The starting design is a 125-residue nanobody set against an ACB domain-containing protein from flowering plants (Mesangiospermae). Nothing here is measured in an experiment: the structures and the effects on binding are all computed predictions.

Target sequence: MDMQEDFEQYAEKAKTLPPTQSNEDLLILYGLYKQATVGPVNTSRPGMFNMRDRAKWDAWKAVEGKSKDEAMGDYIIKVKQLLEAAGLPA

Starting nanobody: QVQLQESGGGLVQAGGSLRLSCAASGRTFSIAFMGWYRQAPGKEREFVATITFGGSTDYADSVKGRFTISRDNAKNTVYLQMNSLKPEDTAVYYCAAASLRELLYYSDGDDVDYWGQGTQVTVSS

This is the structural model for those sequences.
Amino acid sequence: MDMQEDFEQYAEKAKTLPPTQSNEDLLILYGLYKQATVGPVNTSRPGMFNMRDRAKWDAWKAVEGKSKDEAMGDYIIKVKQLLEAAGLPA
Amino acid sequence: QVQLQESGGGLVQAGGSLRLSCAASGRTFSIAFMGWYRQAPGKEREFVATITFGGSTDYADSVKGRFTISRDNAKNTVYLQMNSLKPEDTAVYYCAAASLRELLYYSDGDDVDYWGQGTQVTVSS
Repeated sequence: MDMQEDFEQYAEKAKTLPPTQSNEDLLILYGLYKQATVGPVNTSRPGMFNMRDRAKWDAWKAVEGKSKDEAMGDYIIKVKQLLEAAGLPA
Repeated sequence: QVQLQESGGGLVQAGGSLRLSCAASGRTFSIAFMGWYRQAPGKEREFVATITFGGSTDYADSVKGRFTISRDNAKNTVYLQMNSLKPEDTAVYYCAAASLRELLYYSDGDDVDYWGQGTQVTVSS
């Protein structure tokens, strides 16, 4: 199974994480996902009117130095770690 | 889900102060952002201030230096201290909140998940 297929499978598995996930971990997952699927941030930082969108952009910006493949691998690892911490099958 | 209850609105003379409160109840552990918006008669709702769970704040230019947003995580309550009030601050003030759980679905959506009922602030000249 190639890494792209693993990535997609773990993106689906991430939806099974319990509702108690920390905001930091949710943002880490989001940033890695955007880097893996889009690449480096390619938009301006959203204005203050968009409080959730600014946090999303900042999380994406934080991983802009990673290649798409690197971000994809890091995403898979992070999801596995969170599933294991939650006692779920990784 | 989350319910938001505003309080502290009222009538005040220009130059005066008011403190708005917004208490969150329900599944409040999911809230990452709280903030205040306002809507004057015949105008669109506009952003006033926001505060993150970590305490970072942002303000609309029209209120910077006069309004201060703060959060008491133990009480699940956000406050808006409004000083040096002007007649143009007259509006219904709405508490707003948003969570980050939807990020697992990578979908577009509104930036605000929950709204309060609003509290009237009237500043007389």

Residues are numbered sequentially along each chain, without an antibody scheme. The binder's CDR3 loop lays Leu100, Leu103 and Leu104 across a helical surface that includes the target's Leu26, Leu27 and Tyr30, while binder Asp113 pairs with target Arg52. Alongside, the binder's Phe33, Tyr37 and Phe47 meet a target loop carrying Met48, Phe49 and Met51.

After Phe53Trp, how well does this nanobody bind? Better than before, the prediction says. The original CDR2 phenylalanine only grazes target Asn23, whereas tryptophan rests against the target's Asn23, Glu24 and Leu27 and hydrogen-bonds to Glu24. Its larger ring and its NH group probably suit this partly greasy, partly polar patch. The variant becomes the best design so far.

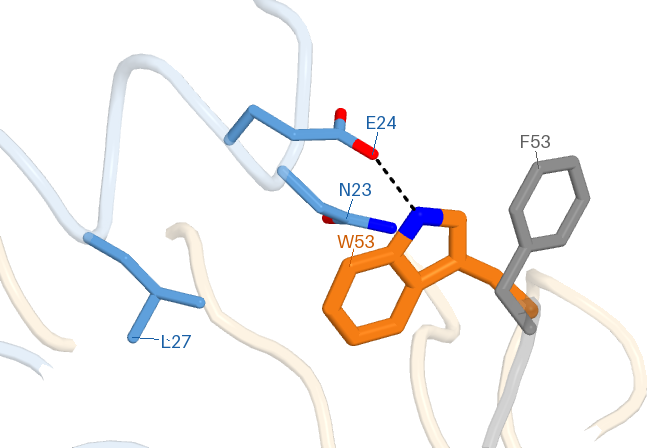
Phe53Trp beside target Asn23, Glu24 and Leu27, with the old side chain gray, the new one orange and target residues blue. Here and below, any dashes link polar atoms that lie close in one sampled model; the text goes by what most predictions agree on, which may be fewer bonds.

What does Arg101Gln/Tyr105Ser/Tyr106Pro do to the predicted strength of the complex? Nothing notable, and it is not kept. In CDR3, Gln101 stays against target Pro19 but trades the arginine's hydrogen bonds to the backbone of target Lys15, Leu17 and Pro18 for one to Gln21's backbone. Ser105 hardly reaches target Lys15, and Pro106 gives up the tyrosine's contacts with target Tyr30, Tyr33 and Tyr75. New packing by binder Tyr37 and Leu103 may offset these losses.

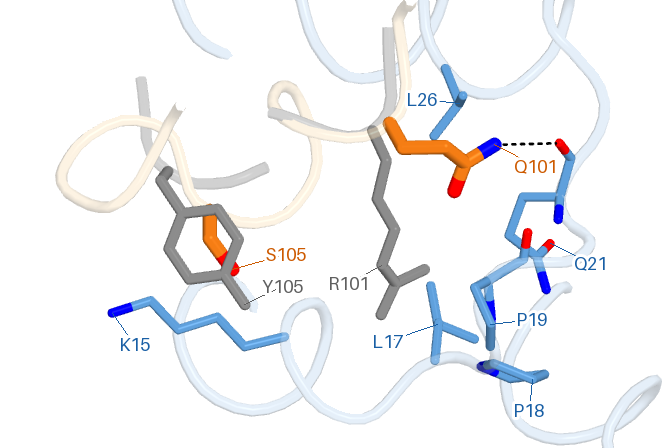
Arg101Gln and Tyr105Ser near target Lys15, Leu17, Pro18, Pro19 and Gln21.

Does binding survive Ser99Arg/Tyr106Pro intact? No, it is predicted to weaken greatly, and the variant is dropped. It cannot be placed reliably on the target, so its contacts are unknown. Beforehand, binder Ser99 hydrogen-bonds through its backbone to target Arg52, where a bulky, positive arginine might fit poorly. Proline at 106 is tolerated in the previous variant, which casts suspicion on Arg99 without isolating it.

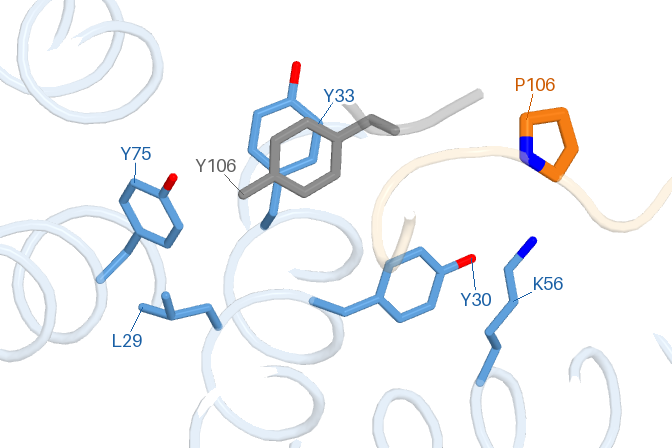
Tyr106Pro, laid onto the earlier design's pose, near target Tyr30, Tyr33 and Tyr75.

Does the nanobody bind the target better with Leu104Glu/Asp111Thr? No, it is computed to bind far worse, with no trustworthy pose, and is set aside. In the best design so far, Leu104 lies against target Ala14 and Leu26, and Asp111 hydrogen-bonds to the target backbone from Met51 to Asp53. Putting a charge on a nonpolar patch could be costly, as could removing the carboxylate that holds that backbone.

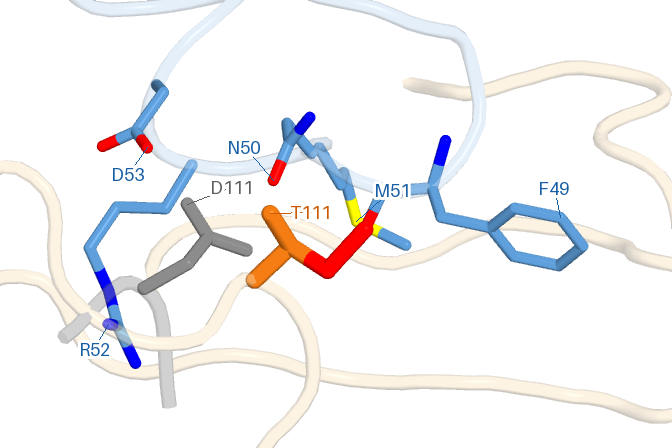
Asp111Thr beside the target stretch from Phe49 to Asp53.

Could Thr52Asn/Gly54Arg give the binder a tighter hold on the target? Yes, the modelled hold is tighter, and both CDR2 mutations are carried forward. The binder's new Arg54 reaches target Glu24 and forms a salt bridge where glycine makes no lasting contact. Binder position 52 has no stable partner on the target before or after. The charge pair is the visible change, but this variant cannot show which mutation brings the gain.

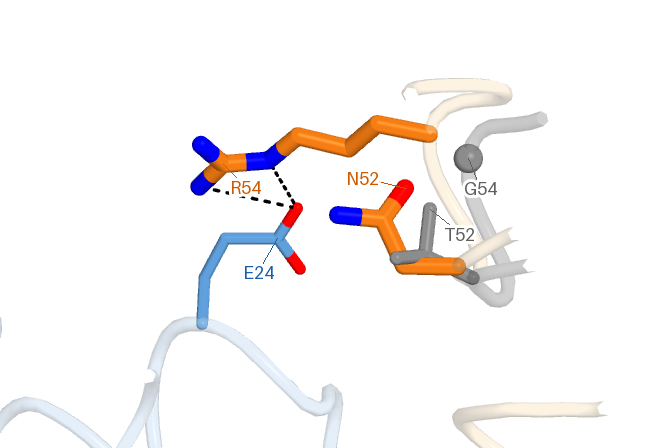
Gly54Arg and Thr52Asn with target Glu24.

Does Trp53Arg/Arg54Gly help or hurt? It hurts predicted binding badly and is discarded. Arg53 merely brushes target Asn23, losing the tryptophan's packing and its hydrogen bond to target Glu24, while Gly54 removes the salt bridge. A flexible, charged side chain seems a poor substitute for the broad ring, though both mutations may contribute.

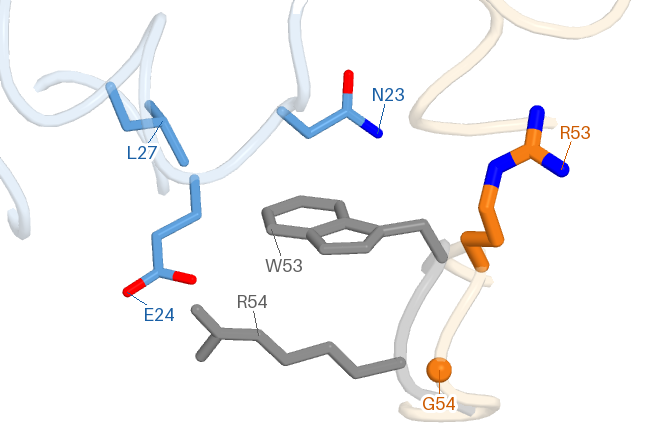
Trp53Arg and Arg54Gly near target Asn23, Glu24 and Leu27.

After Asp58Glu/Tyr106Pro/Ser107Asp, how well does the nanobody bind? It is expected to bind better, and this becomes the best design so far. The longer Glu58 in CDR2 keeps the salt bridge to the target's Arg54 and also reaches target Met48. In CDR3, Pro106 lets go of target Tyr30 and Tyr75 but stays against target Tyr33. Asp107 leans on that same ring and hydrogen-bonds to it, where serine only skims target Lys56. Elsewhere, binder Asp111 gains a salt bridge to target Arg52 as binder Asp110 loses its backbone bond there. The credit belongs to the set.

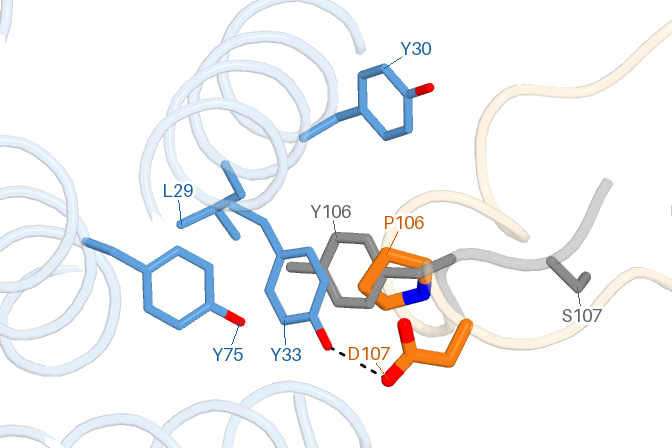
Tyr106Pro and Ser107Asp near target Leu29, Tyr30, Tyr33 and Tyr75.

What does Glu102Ser/Gly109Ser do to the strength of the complex? It strengthens it in the prediction, and both CDR3 serines are kept. The contacts do not explain why: position 102 only grazes target Arg52 before and after, and position 109 has no lasting contact with the target in either form.

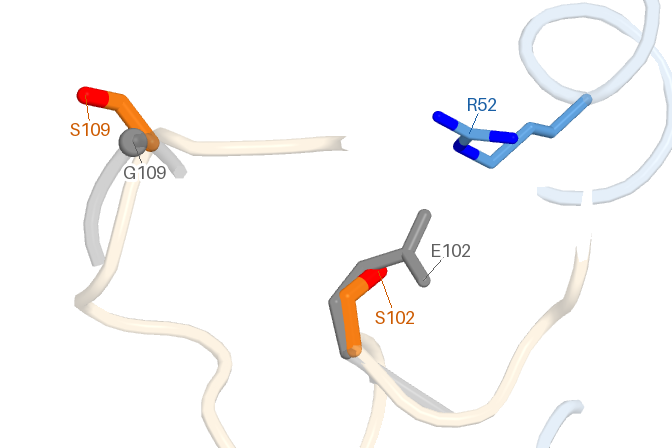
Glu102Ser and Gly109Ser with target Arg52.

Does binding come through Arg101Lys/Leu104Glu intact? No, modelled binding weakens sharply, and the variant is dropped. The binder shifts, and Lys101 sits against the like-charged target Arg52, away from the arginine's place on target Pro19. Glu104 loses the leucine's contacts with target Leu17 and Leu26, and binder Leu103 comes off target Leu27 and Tyr30. Both variants with Glu104 have now fared poorly, suggesting that this nonpolar surface disfavors a charge.

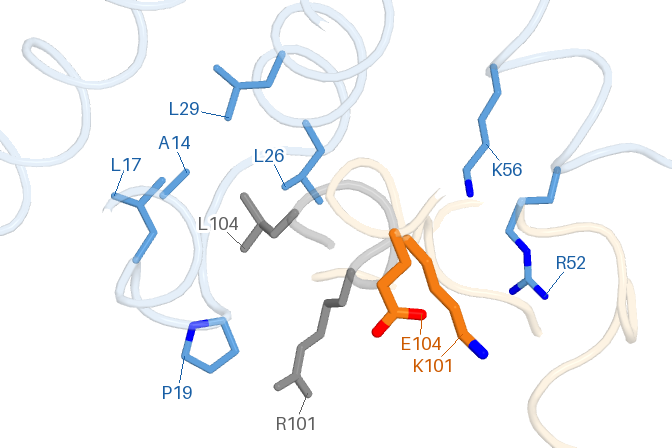
Arg101Lys and Leu104Glu near target Leu17, Pro19, Leu26 and Arg52.

Does the nanobody bind better with Arg54Asn/Leu100Ser? No, it is predicted to bind much worse, and neither mutation is kept. Binder Leu100 nestles among the target's Asn23, Leu26, Leu27 and Arg52, whereas the small, polar serine offers only a hydrogen bond to Asn23. Asn54 also gives up the salt bridge to target Glu24. The lost leucine packing is a plausible cause, although this variant alone cannot separate the two.

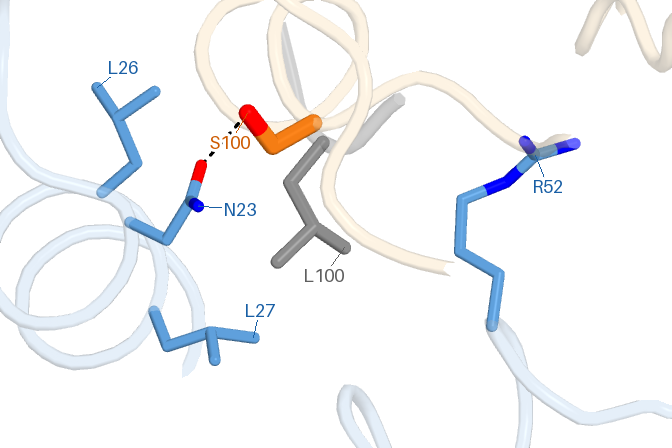
Leu100Ser among target Asn23, Leu26, Leu27 and Arg52.

Could Thr50Phe/Ala97Trp tighten the binder's hold? No, the computed hold is far looser, and the variant is set aside. Both original residues lightly touch target Met51. Phe50 in CDR2 now presses against it, but Trp97 in CDR3 finds no stable target contact, and binder Glu58 loses its salt bridge to the target's Arg54. The two large rings may disturb how the binder sits, despite new hydrogen bonds from CDR1.

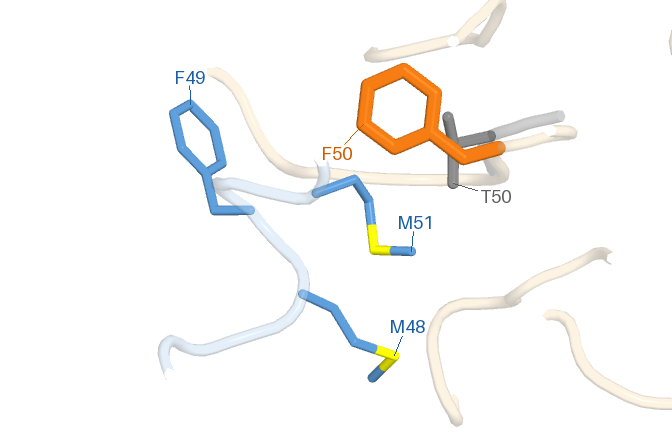
Thr50Phe beside target Met48, Phe49 and Met51.

Does Trp53Asn help or hurt? It hurts, with a large predicted loss, so tryptophan stays. Asparagine scarcely reaches target Asn23 and keeps neither the packing on target Glu24 and Leu27 nor the hydrogen bond. This single mutation supports the idea that the position needs a large ring, and that an ability to hydrogen-bond is not enough.

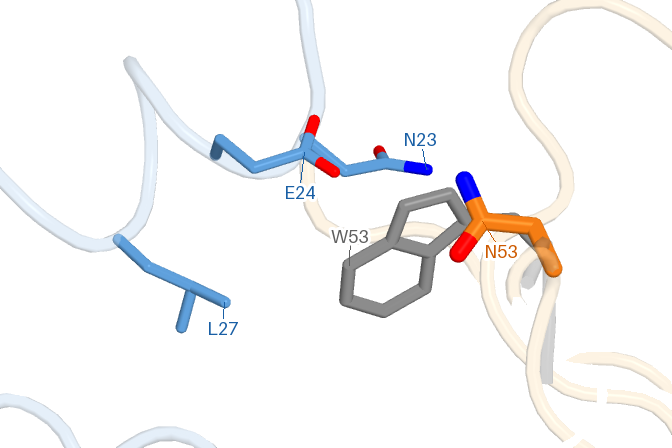
Trp53Asn near target Asn23, Glu24 and Leu27.

After Ala96Ser/Leu100Val/Tyr105Phe, how well does the nanobody bind? Far less well, by prediction, and the variant is discarded. Ser96 still skims target Met51, and Phe105 still lies against target Lys15. The shorter Val100 keeps target Asn23 and Leu26 but no longer reaches Leu27 or Arg52. That makes valine the likeliest cause among these CDR3 mutations and suggests that reach matters here as well as nonpolar character.

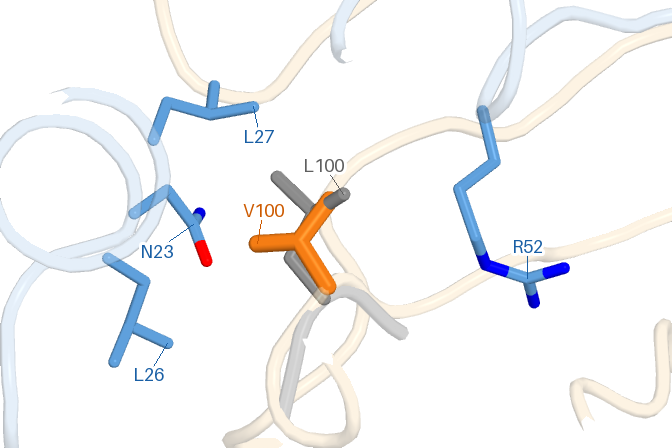
Leu100Val among target Asn23, Leu26, Leu27 and Arg52.

What does Phe29Ser/Arg54Gly do to the modelled strength of the complex? Nothing notable, so the best design so far stands. Ser29 in CDR1 loses the phenylalanine's contact with target Pro19, and Gly54 loses the salt bridge to target Glu24. Both contacts appear dispensable in this design, which cautions against crediting the earlier Thr52Asn/Gly54Arg gain to the salt bridge alone.

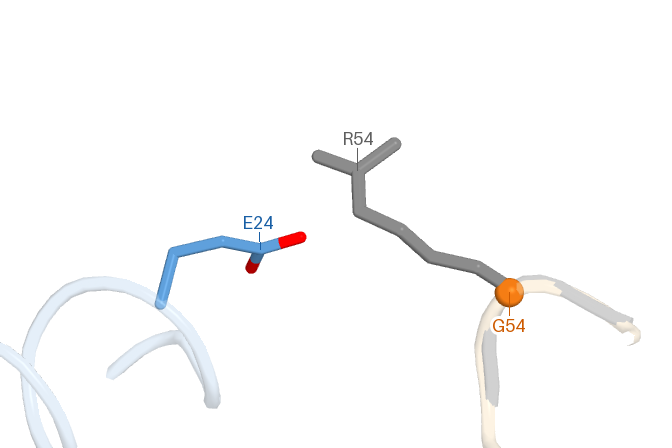
Arg54Gly with target Glu24.

Does binding survive Phe33Tyr/Pro106Phe intact? No, it is expected to weaken greatly, and the variant is dropped. The binder's new Tyr33 in CDR1 still meets target Met51 and Arg52, and Phe106 still meets the target's own Tyr33. However, binder Asp107 loses its hydrogen bond to that target tyrosine, and binder Tyr37 and Leu103 lose packing on target Phe49 and Leu27 respectively. The added bulk may unsettle the fit by more than new polar contacts with target Arg52 and Lys56 repay.

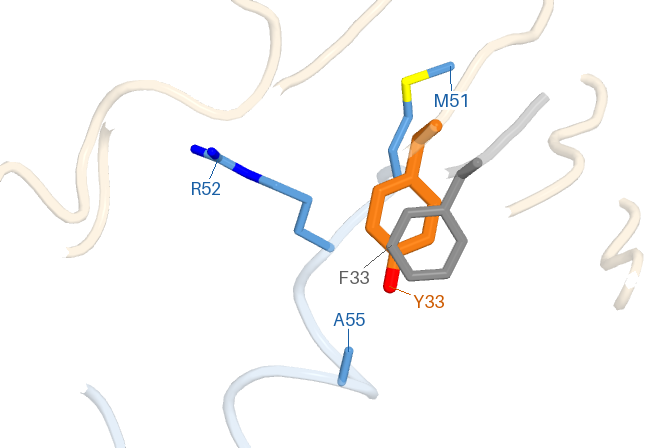
Phe33Tyr near target Met51, Arg52 and Ala55.

Does the nanobody bind the target better with Phe33Leu? No, about the same in the prediction, and phenylalanine is retained. Leucine covers the same target residues, Met51 and Arg52, so a nonpolar side chain seems sufficient here even without an aromatic ring.

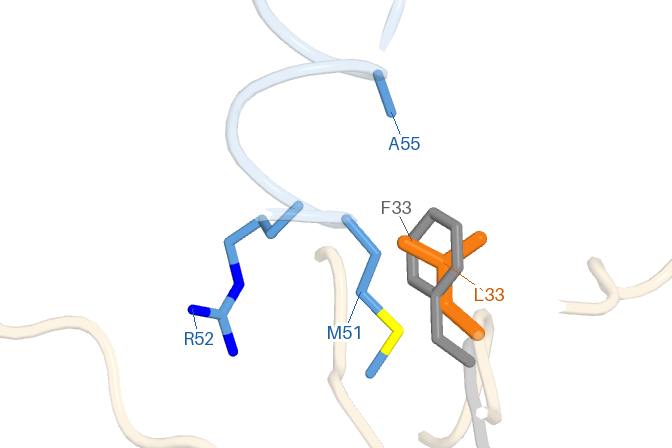
Phe33Leu near target Met51, Arg52 and Ala55.

Could Arg54Asn give the binder a tighter hold? No, the predicted hold stays similar, and arginine remains. Asparagine loses the salt bridge and only brushes target Glu24, apparently at little cost, perhaps because water competes well for such charge pairs. This points to Leu100Ser as the main source of the loss in Arg54Asn/Leu100Ser.

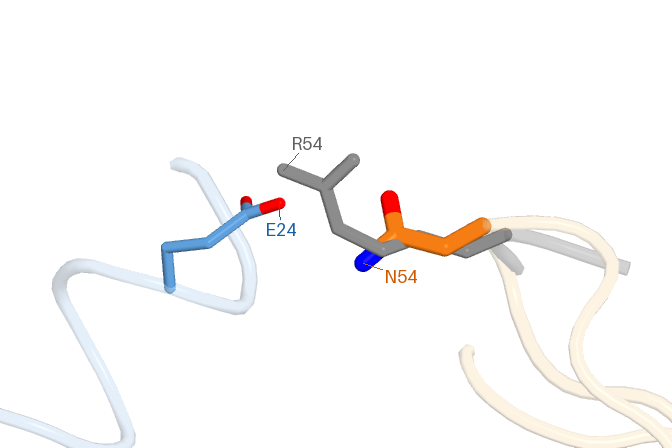
Arg54Asn with target Glu24.

Does Glu58Trp/Leu100Thr/Leu104Asp help or hurt? It hurts computed binding severely and is not kept. No dependable pose emerges, so only the old contacts can guide an explanation. Tryptophan cannot replace Glu58's charge pairing with the target's Arg54, and both leucines that cover target Leu26 become smaller and more polar. The result fits the other losses seen when those leucines change.

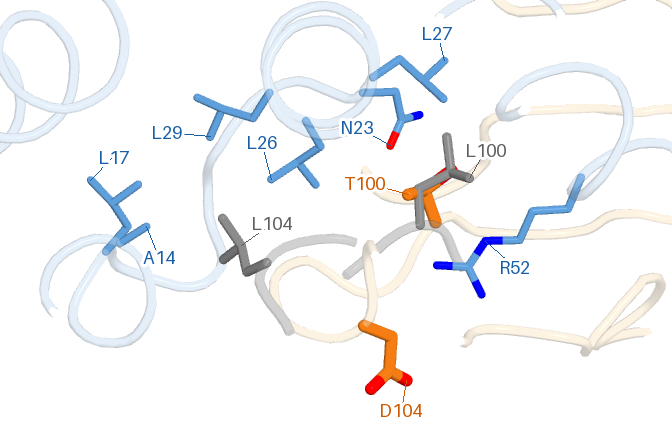
Leu100Thr and Leu104Asp near target Leu17, Asn23, Leu26, Leu27 and Arg52.

After Arg54Asp/Ser102Arg/Pro106Tyr, how well does the nanobody bind? Much less well, the prediction says, and the variant is set aside. Asp54 loses contact with target Glu24, and Arg102, like the serine, only grazes target Arg52. Each puts a charge near a like one, so repulsion is possible. Tyr106 regains target Tyr30, but binder Asp107 loses its hydrogen bond to target Tyr33, as it does in the Phe106 variant. No single cause is isolated.

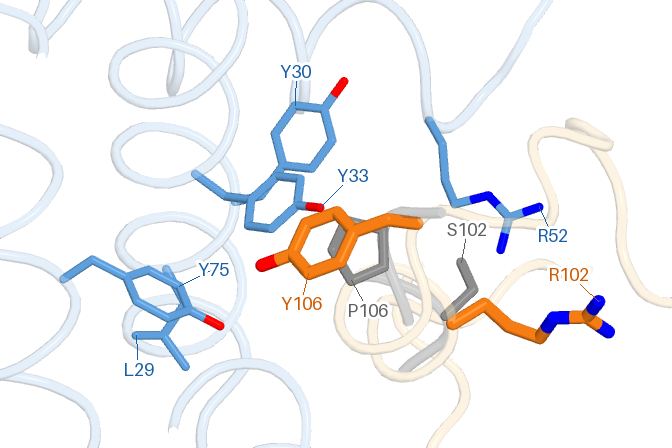
Pro106Tyr and Ser102Arg near target Tyr30, Tyr33, Arg52 and Tyr75.

Which design is best overall? It is the one carrying Thr52Asn/Phe53Trp/Gly54Arg/Asp58Glu/Glu102Ser/Tyr106Pro/Ser107Asp/Gly109Ser, which has a confidently modelled interface and is predicted to bind far better than the start.

Final nanobody: QVQLQESGGGLVQAGGSLRLSCAASGRTFSIAFMGWYRQAPGKEREFVATINWRGSTEYADSVKGRFTISRDNAKNTVYLQMNSLKPEDTAVYYCAAASLRSLLYPDDSDDVDYWGQGTQVTVSS

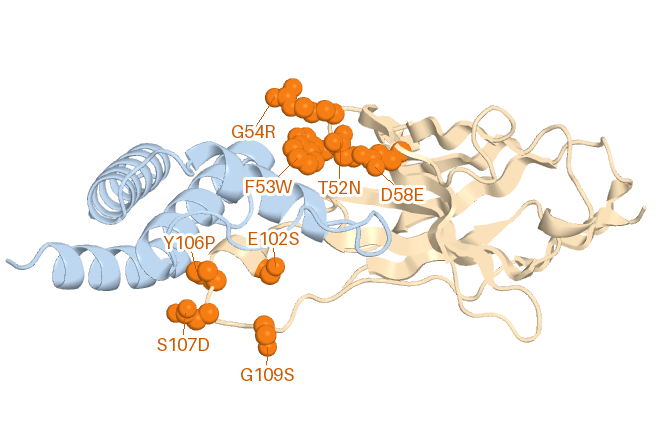
The whole final complex, with the target pale blue, the binder pale orange and side chains that differ from the start shown as orange spheres.

What does this target want from a binder? The predictions favor nonpolar cover for the helical surface around target Leu26, Leu27 and Tyr30, supplied by binder Leu100, Leu103 and Leu104, although Leu103 is never varied. They also favor tryptophan at binder position 53, against target Asn23, Glu24 and Leu27, the clearest effect of a single mutation. Nonpolar side chains cover the target's Met48, Phe49 and Met51, with phenylalanine or leucine serving at binder position 33.

Around this core, the favored design places acidic side chains: Glu58 at target Arg54, Asp111 and Asp113 at target Arg52, and Asp107, next to a compact Pro106, at target Tyr33. The binder's own Phe29 and Arg54 appear replaceable by small, neutral residues. The predictions disfavor giving up Trp53 and, judging from combined mutations, shortening Leu100, putting an acid at 104, adding bulk at 50 and 97 or at 99, placing a large ring at 106 beside Asp107, and bringing like charges toward target Glu24 or Arg52.